Side-chain replacements in a minibinder against a DUF3299 protein

The target is a DUF3299 domain-containing protein from Planctomycetota, and the sequence used may cover only one domain of it.

Target sequence: MVESPVEAPVAEAPAETPPSRLSDQTFDDIKFDIEPDAPFDRSMLTDKVRELDGERIRIRGYILPTAQQRGIKRFVLVRDNQECCFGPGAALYDCILVTMQEGETAEFSVRPVAVEGEFAIDEFVGPDGTTLAIYRLTGEAVE

Its binding site consists mostly of loops, including the stretches from L64 to K73 and from C84 to P88, along with F108, F124, D128, T130 and L132. Strands contribute R74, V76 and L97. All structures and binding effects described here are computed, and none has been measured.

Starting binder, a helical protein of 81 residues: QSERDKRIAKLFWKEALRLMKKAFQSEDPEEVLRIMDRMEAIYEEMIRRFGNSKDGRRAKLYLAILEMHKEQVFGEYLRNQ

This is the structural model for those sequences.
Amino acid sequence: MVESPVEAPVAEAPAETPPSRLSDQTFDDIKFDIEPDAPFDRSMLTDKVRELDGERIRIRGYILPTAQQRGIKRFVLVRDNQECCFGPGAALYDCILVTMQEGETAEFSVRPVAVEGEFAIDEFVGPDGTTLAIYRLTGEAVE
Amino acid sequence: QSERDKRIAKLFWKEALRLMKKAFQSEDPEEVLRIMDRMEAIYEEMIRRFGNSKDGRRAKLYLAILEMHKEQVFGEYLRNQ
């Protein structure tokens, strides 16, 4: 029984390694201190949030309803129920802009869903320079 | 935001929710498109009134997402008119 020593180089540049672990997170794990109307700055993020950048996570929330019920490619995942979806309480860290990966879509549900995928700190900036969202998730699955 | 602004924002959010529920139940693409136009108008008015506040910022985000969905679902149809 001979094990190949070549395994070490693959680990340094892993093209064939298993997918990274899926960690369970909540919206409490990704919040940070920011005044309600202050512009976003990356220095506001916690070390916890920075460590999640590029990691695969599972996080529960509510799909922001639009007119589309099935085949949803892009949506906002929000911390709280539909009253918060359509209400004044949410901070920048209370929503995630989800884009489903190629070949995957979501179906709208009034109940909370779990979204699995790669988390990123990625500012979505509007035409007037306002940061509208700061978290992105490339959705691999919605349950 | 003033106390008056908070009350006004609640009314806008309530109407947006009502329209969303109506669109969710509709099987008529033209009705859905009309409802999306009405939701856009609500978000645009909120942006005008609330600017850089949490309500204005959230309305900007929701408008952007709504417009992306409109293009995704109706873009080909709209271009072929």

The binder engages the site mainly through helices 1 and 3. Each variant is built on and compared with the baseline, the best design up to that point, which is initially this sequence. Replacements always refer to the binder.

The predicted effect of K60Y/I65Y on binding is negative. In the baseline, binder K60 forms a salt bridge with target D128 and a hydrogen bond with T130, while binder I65 rests against target V76 and L97. The variant cannot be placed reliably on the target. Loss of the charge pair or crowding by a tyrosine could be responsible, but the two replacements are not tested separately.

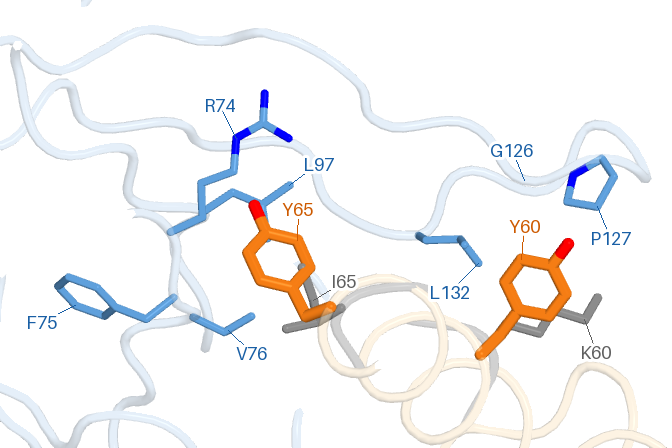
Close-up of K60Y/I65Y near target V76, L97 and L132, with old side chains in gray, new ones in orange and target residues in blue. Here and below, any dashes link polar atoms that lie close in one sampled model; some don't hold up in repeat predictions, and the text doesn't count them.

F24L/L61K appears inconsequential for predicted binding, although the binder adopts a different pose. Binder position 24, in helix 1, leaves target Q69 and F108 for L64, N81 and Q82. Position 61, in helix 3, exchanges the hydrophobic F124 and L132 for T130. Because the pose shifts, the result says little about how well lysine suits the original location.

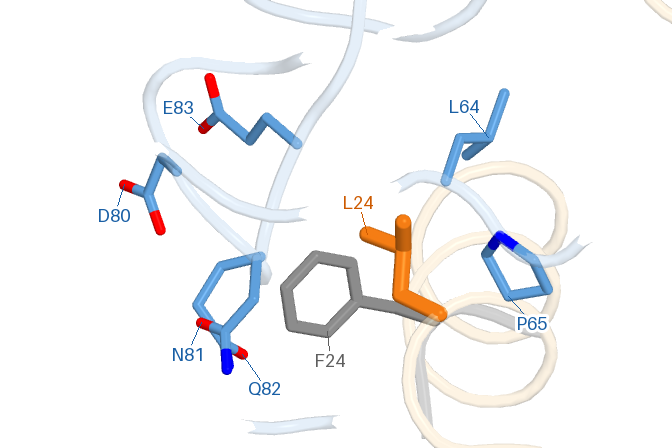
F24L near target L64, N81 and Q82, with the old binder superimposed on the new pose.

Modelled binding after L61F is about the same. The phenylalanine keeps target L132, gives up F124 and reaches V76, C95 and L97. This hydrophobic patch seems to accept a ring without rewarding it.

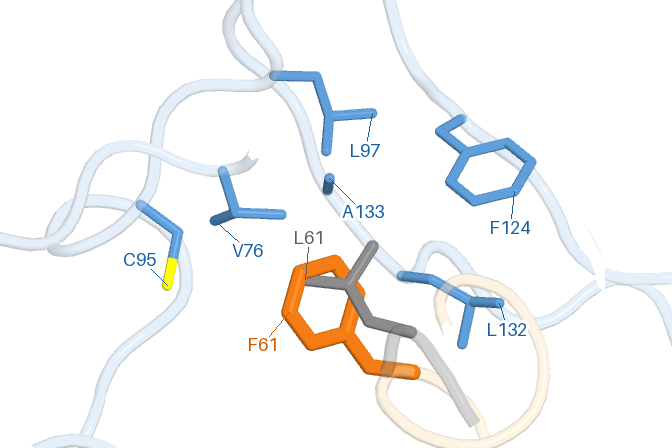
L61F among target V76, C95, L97, F124 and L132.

For M20E, the predicted outcome is a loss of affinity. The helix 1 methionine lies against target P65 and F86, and with glutamate no dependable pose emerges. A likely reason is the cost of burying a carboxylate against two nonpolar rings that cannot compensate its charge.

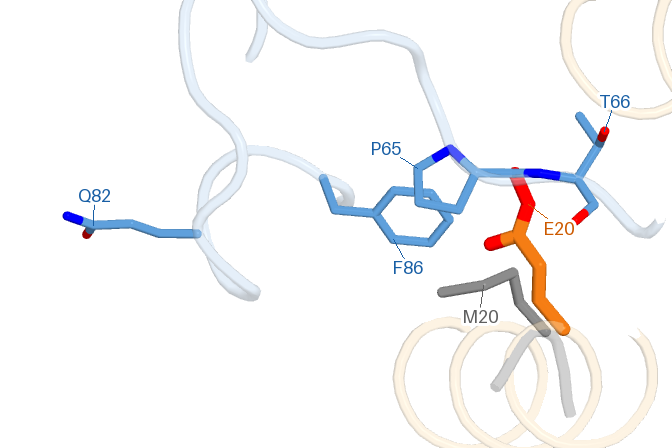
M20E beside target P65, T66 and F86.

The computed effect of Q25S is neutral. Neither glutamine nor serine makes a lasting contact with the target from this helix 1 position, so shortening the side chain costs little.

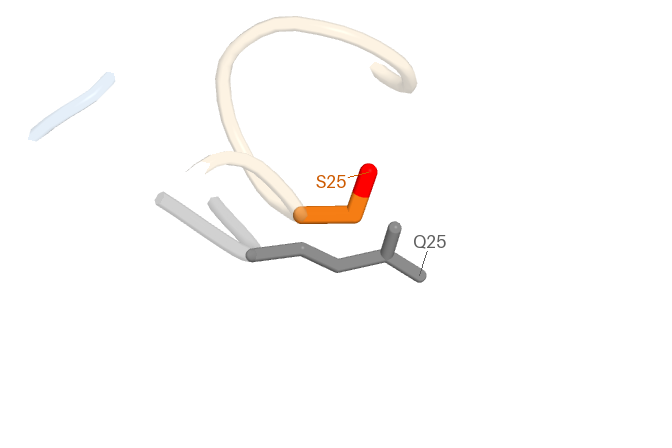
Q25S, with no target residue close enough to be drawn.

K54E/Y62F, both in helix 3, seems to make little difference to predicted binding. Binder position 54 keeps its backbone hydrogen bond to target D37 and gains contact with G89, but now holds a negative charge near that aspartate. Binder F62 stays on target L64 and F86 while losing the tyrosine's hydrogen bond to the C85 backbone. That bond appears dispensable here, unless other changes offset its loss.

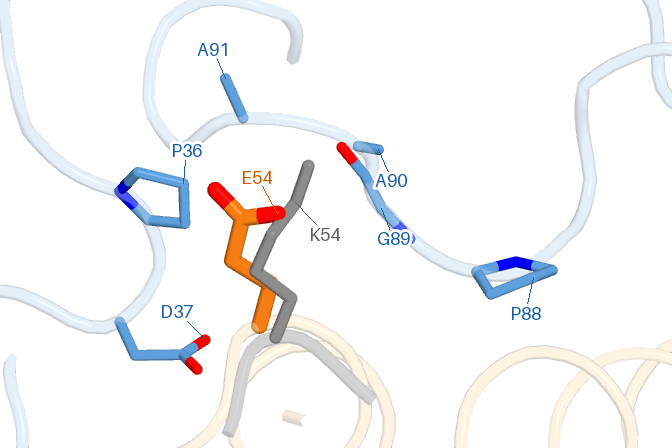
K54E near target D37, P88 and G89.

Binding after Q25H is predicted to be essentially unchanged. Histidine, like the glutamine it replaces, has no steady partner on the target, and the small shifts elsewhere have no net effect.

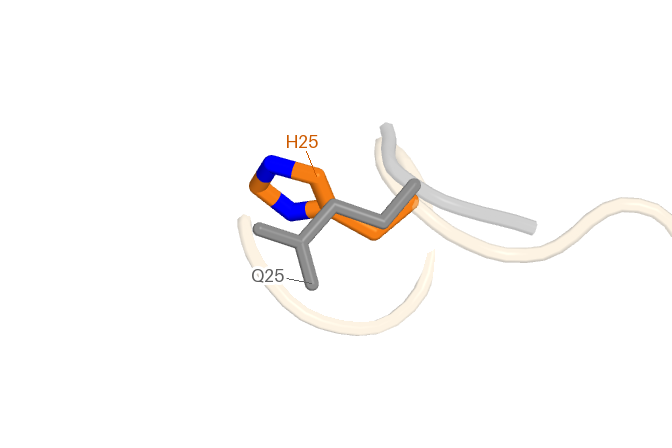
Q25H, with no target residue within drawing range.

For K54Y/V73A, the prediction is no appreciable change in affinity. Binder Y54 touches target G89 and loses the backbone hydrogen bond to D37, while the smaller A73, in helix 3, no longer reaches target Q68. Helix 1 also loses contacts with target F86 and G87. The contribution of each replacement is unresolved.

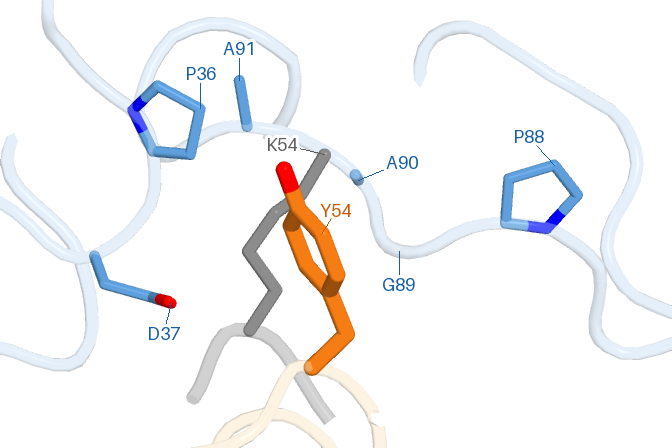
K54Y near target D37, G89 and A90.

The effect of F24Y on modelled binding is neutral. The ring stays on target F108 and picks up V110, but loses its contacts with Q69, including a backbone hydrogen bond. The added hydroxyl finds no hydrogen-bonding partner on the target.

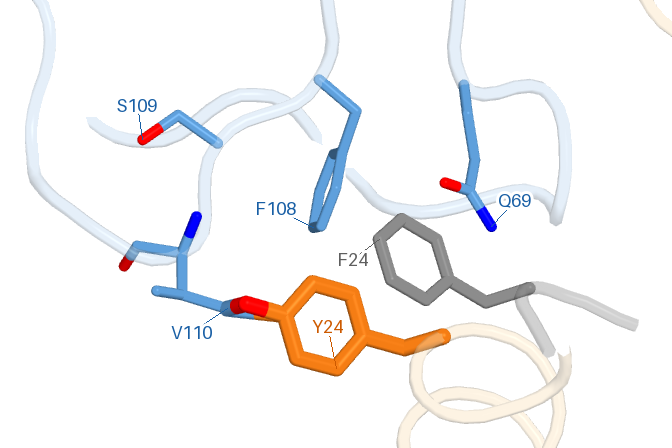
F24Y beside target Q69, F108 and V110.

D55N appears immaterial to predicted binding. Both side chains lie against target P88 from helix 3, which suggests that this contact does not depend on charge.

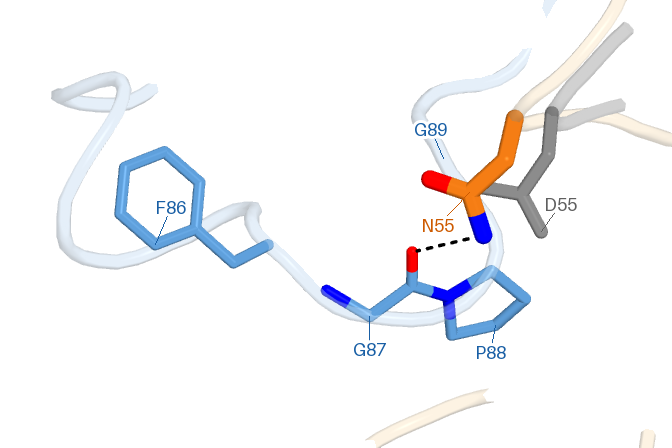
D55N next to target G87, P88 and G89.

Predicted binding after R57L stays level with the baseline. The helix 3 arginine donates a hydrogen bond to the backbone of target A38 and lies along L92, T130 and L132. Leucine retains only T130, so the arginine's extra contacts seem to be worth little.

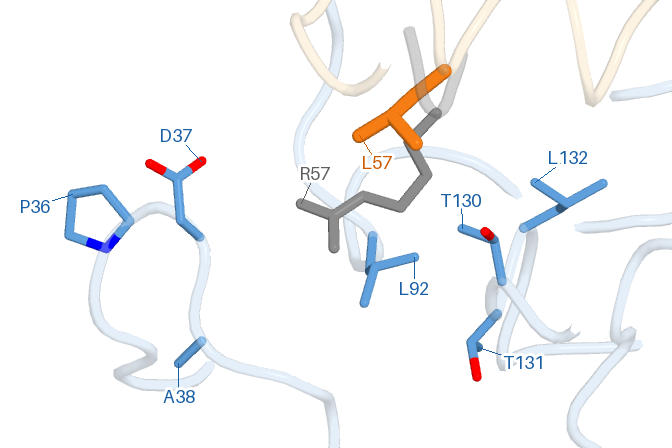
R57L near target A38, L92, T130 and L132.

For R57M, the computed affinity is again about the same. Methionine is longer and more flexible than leucine, yet it too contacts only target T130.

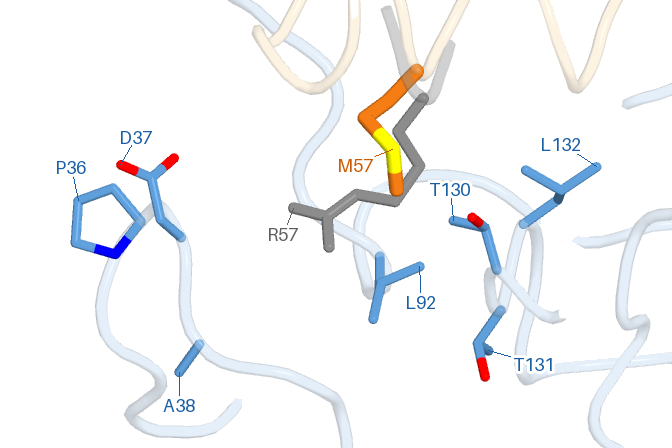
R57M near target A38, L92, T130 and L132.

The predicted effect of R57N is neutral. Asparagine only grazes target T130 and L132. With charged, nonpolar and small polar residues faring alike, binder position 57 appears permissive.

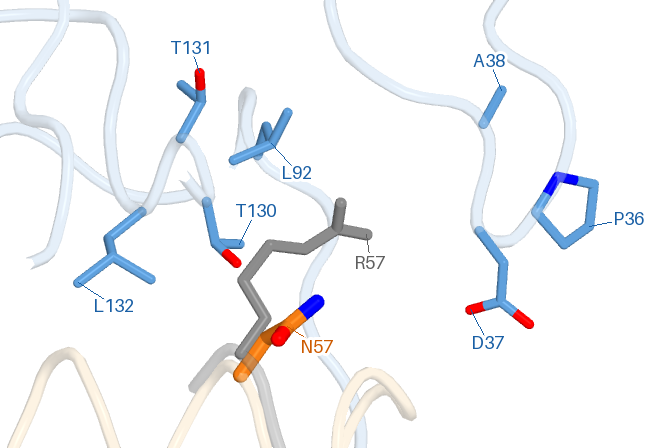
R57N near target A38, L92, T130 and L132.

A16S/F24L seems to have no real bearing on predicted binding. In helix 1, serine loses the alanine's contact with target F86. Binder L24 keeps target F108 and trades Q69 for P65 and T66, so an aliphatic side chain can apparently occupy this part of the site.

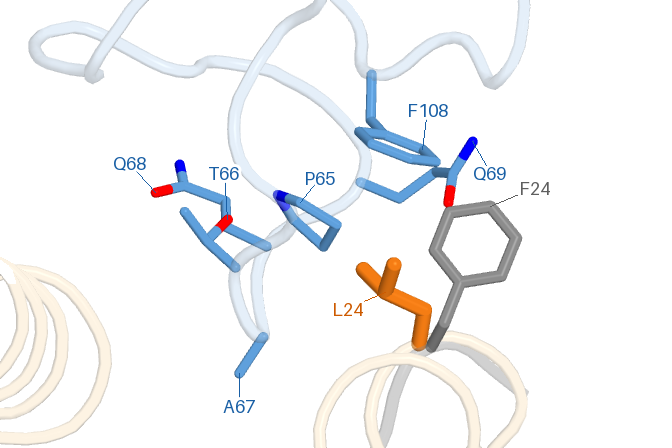
F24L against target P65, T66 and F108.

Binding after R58N is predicted to be stronger, and this variant becomes the baseline. The helix 3 arginine merely rests on target A90, whereas asparagine forms a hydrogen bond with its backbone. Binder R57 also bonds to that backbone, releasing target A38. A short amide may fit against the loop's exposed main chain better than a long, charged side chain does.

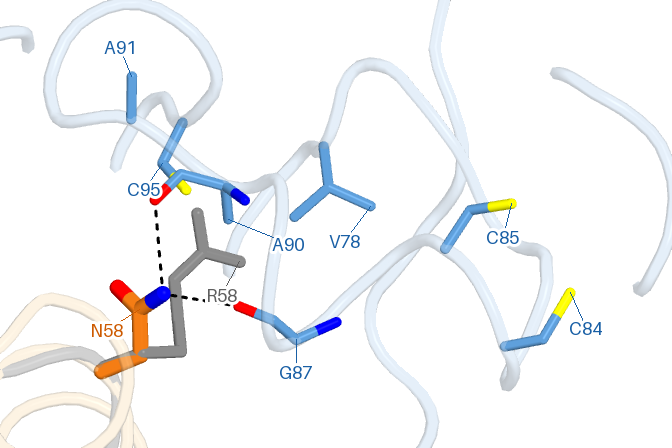
R58N near target C84, C85 and A90.

For F24W/E40Q, the predicted outcome is a gain of affinity, and both replacements are carried forward. In the current baseline, binder F24 contacts target A67, Q68, Q69 and F108. Tryptophan keeps all but Q68, adds P65, and forms hydrogen bonds with the backbone of T66 and A67. Its broad ring and indole NH plausibly suit a loop that offers both nonpolar surface and main-chain carbonyls.

Binder position 40, in helix 2, has no steady target contact before or after, although neighboring M39 now reaches target A67. The contacts point toward tryptophan, but no variant isolates it. The predicted gain comes despite the loss of the bond from binder N58 to target A90, so that particular bond is apparently not essential.

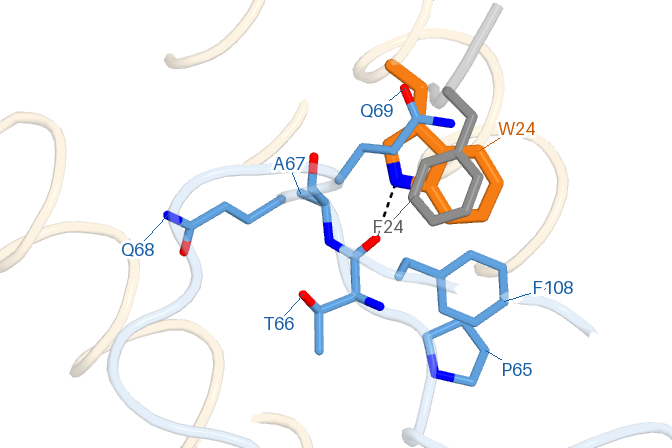
F24W along target P65, T66, A67, Q69 and F108.

The modelled effect of V73F is neutral. Valine only brushes target Q68 in this baseline, and the larger phenylalanine finds no stable contact. The position appears to be peripheral.

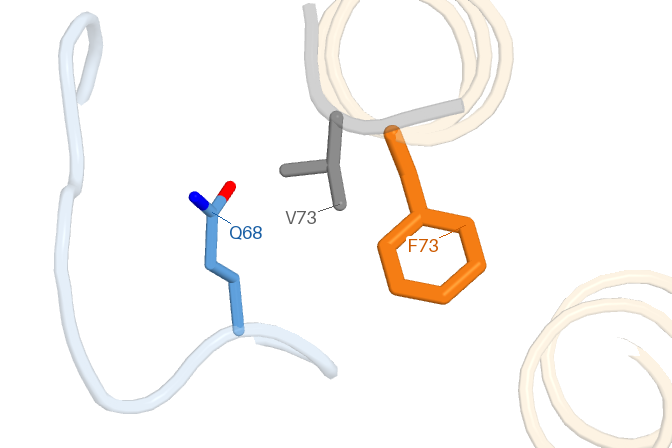
V73F near target Q68.

R57K/H69Q appears favorable to predicted binding, and the pair joins the baseline. Binder position 57 touches the target only lightly as either residue. At position 69 in helix 3, glutamine preserves the histidine's hydrogen bonds to target T66 and the R74 backbone, and adds packing and a hydrogen bond with Q68. A flexible amide that both donates and accepts may link these polar groups more readily than a ring. The earlier tolerance at position 57 makes H69Q the likelier cause, though it is not tested alone.

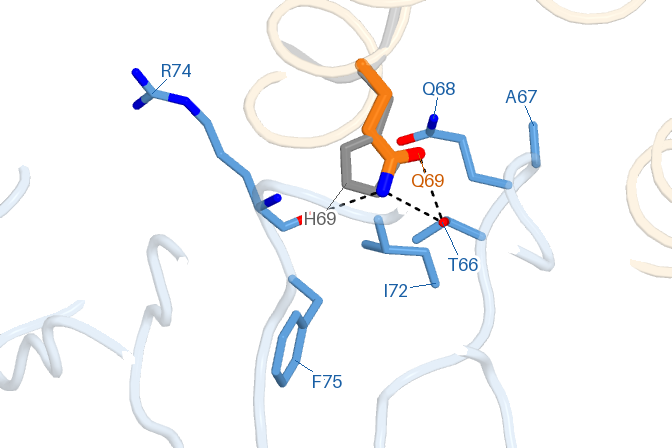
H69Q among target T66, Q68 and R74.

Binding after K54Y is predicted to be stronger, and the replacement is retained. Binder K54 contacts target A90 in this baseline, whereas tyrosine lies against F86, G87 and P88, a stretch well suited to a flat aromatic ring. Binder K57 gains contact with target F86, N58 packs against C84 and bonds to the C85 backbone, and L17 loses F86.

The same tyrosine reaches only target G89 in the earlier K54Y/V73A variant, which gives no predicted gain. Its benefit may depend on the intervening replacements, such as nearby R58N, or V73A may have masked it.

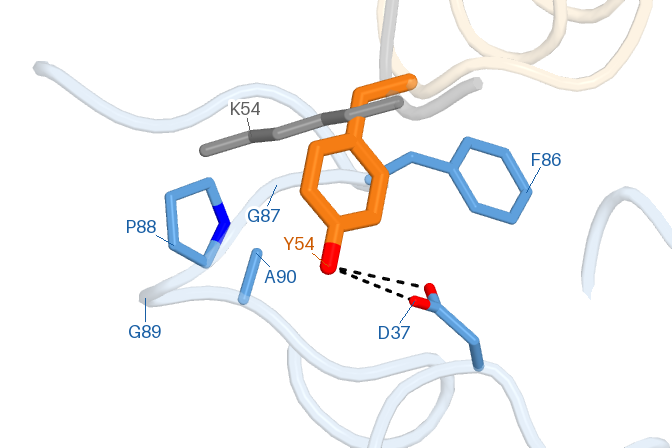
K54Y against target F86, G87 and P88.

This last variant is the best overall. It carries F24W/E40Q/K54Y/R57K/R58N/H69Q, has a confidently modelled interface, and is predicted to bind far better than the starting design.

Final sequence: QSERDKRIAKLFWKEALRLMKKAWQSEDPEEVLRIMDRMQAIYEEMIRRFGNSYDGKNAKLYLAILEMQKEQVFGEYLRNQ

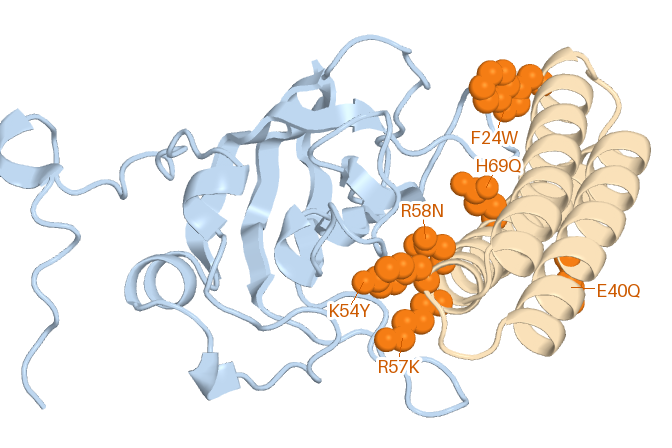
The final complex, with the target in pale blue, the binder in pale orange and side chains that differ from the start as orange spheres.

Overall, the predictions favor a binder that meets both main loops with an aromatic ring and an amide. On the target loop from L64 to K73, these are binder W24, which covers P65, A67 and nearby F108, and binder Q69, which bonds to T66, Q68 and the R74 backbone. Both arrive with a second replacement, so their individual roles remain inferred. On the loop from C84 to P88, they are binder N58, bonded to the backbone of C85 and F86, and binder Y54, whose benefit is seen only with the other replacements present.

Around these, the favored design keeps a nonpolar M20 against target P65, hydrophobic L61 and I65 against V76, and a positive K60 paired with D128. Binder positions 25, 55, 57 and 73 tolerate the alternatives tried, and added bulk at 61 or 73 brings no predicted benefit. The predictions argue against a negative charge at position 20 and against placing tyrosines at 60 and 65 together.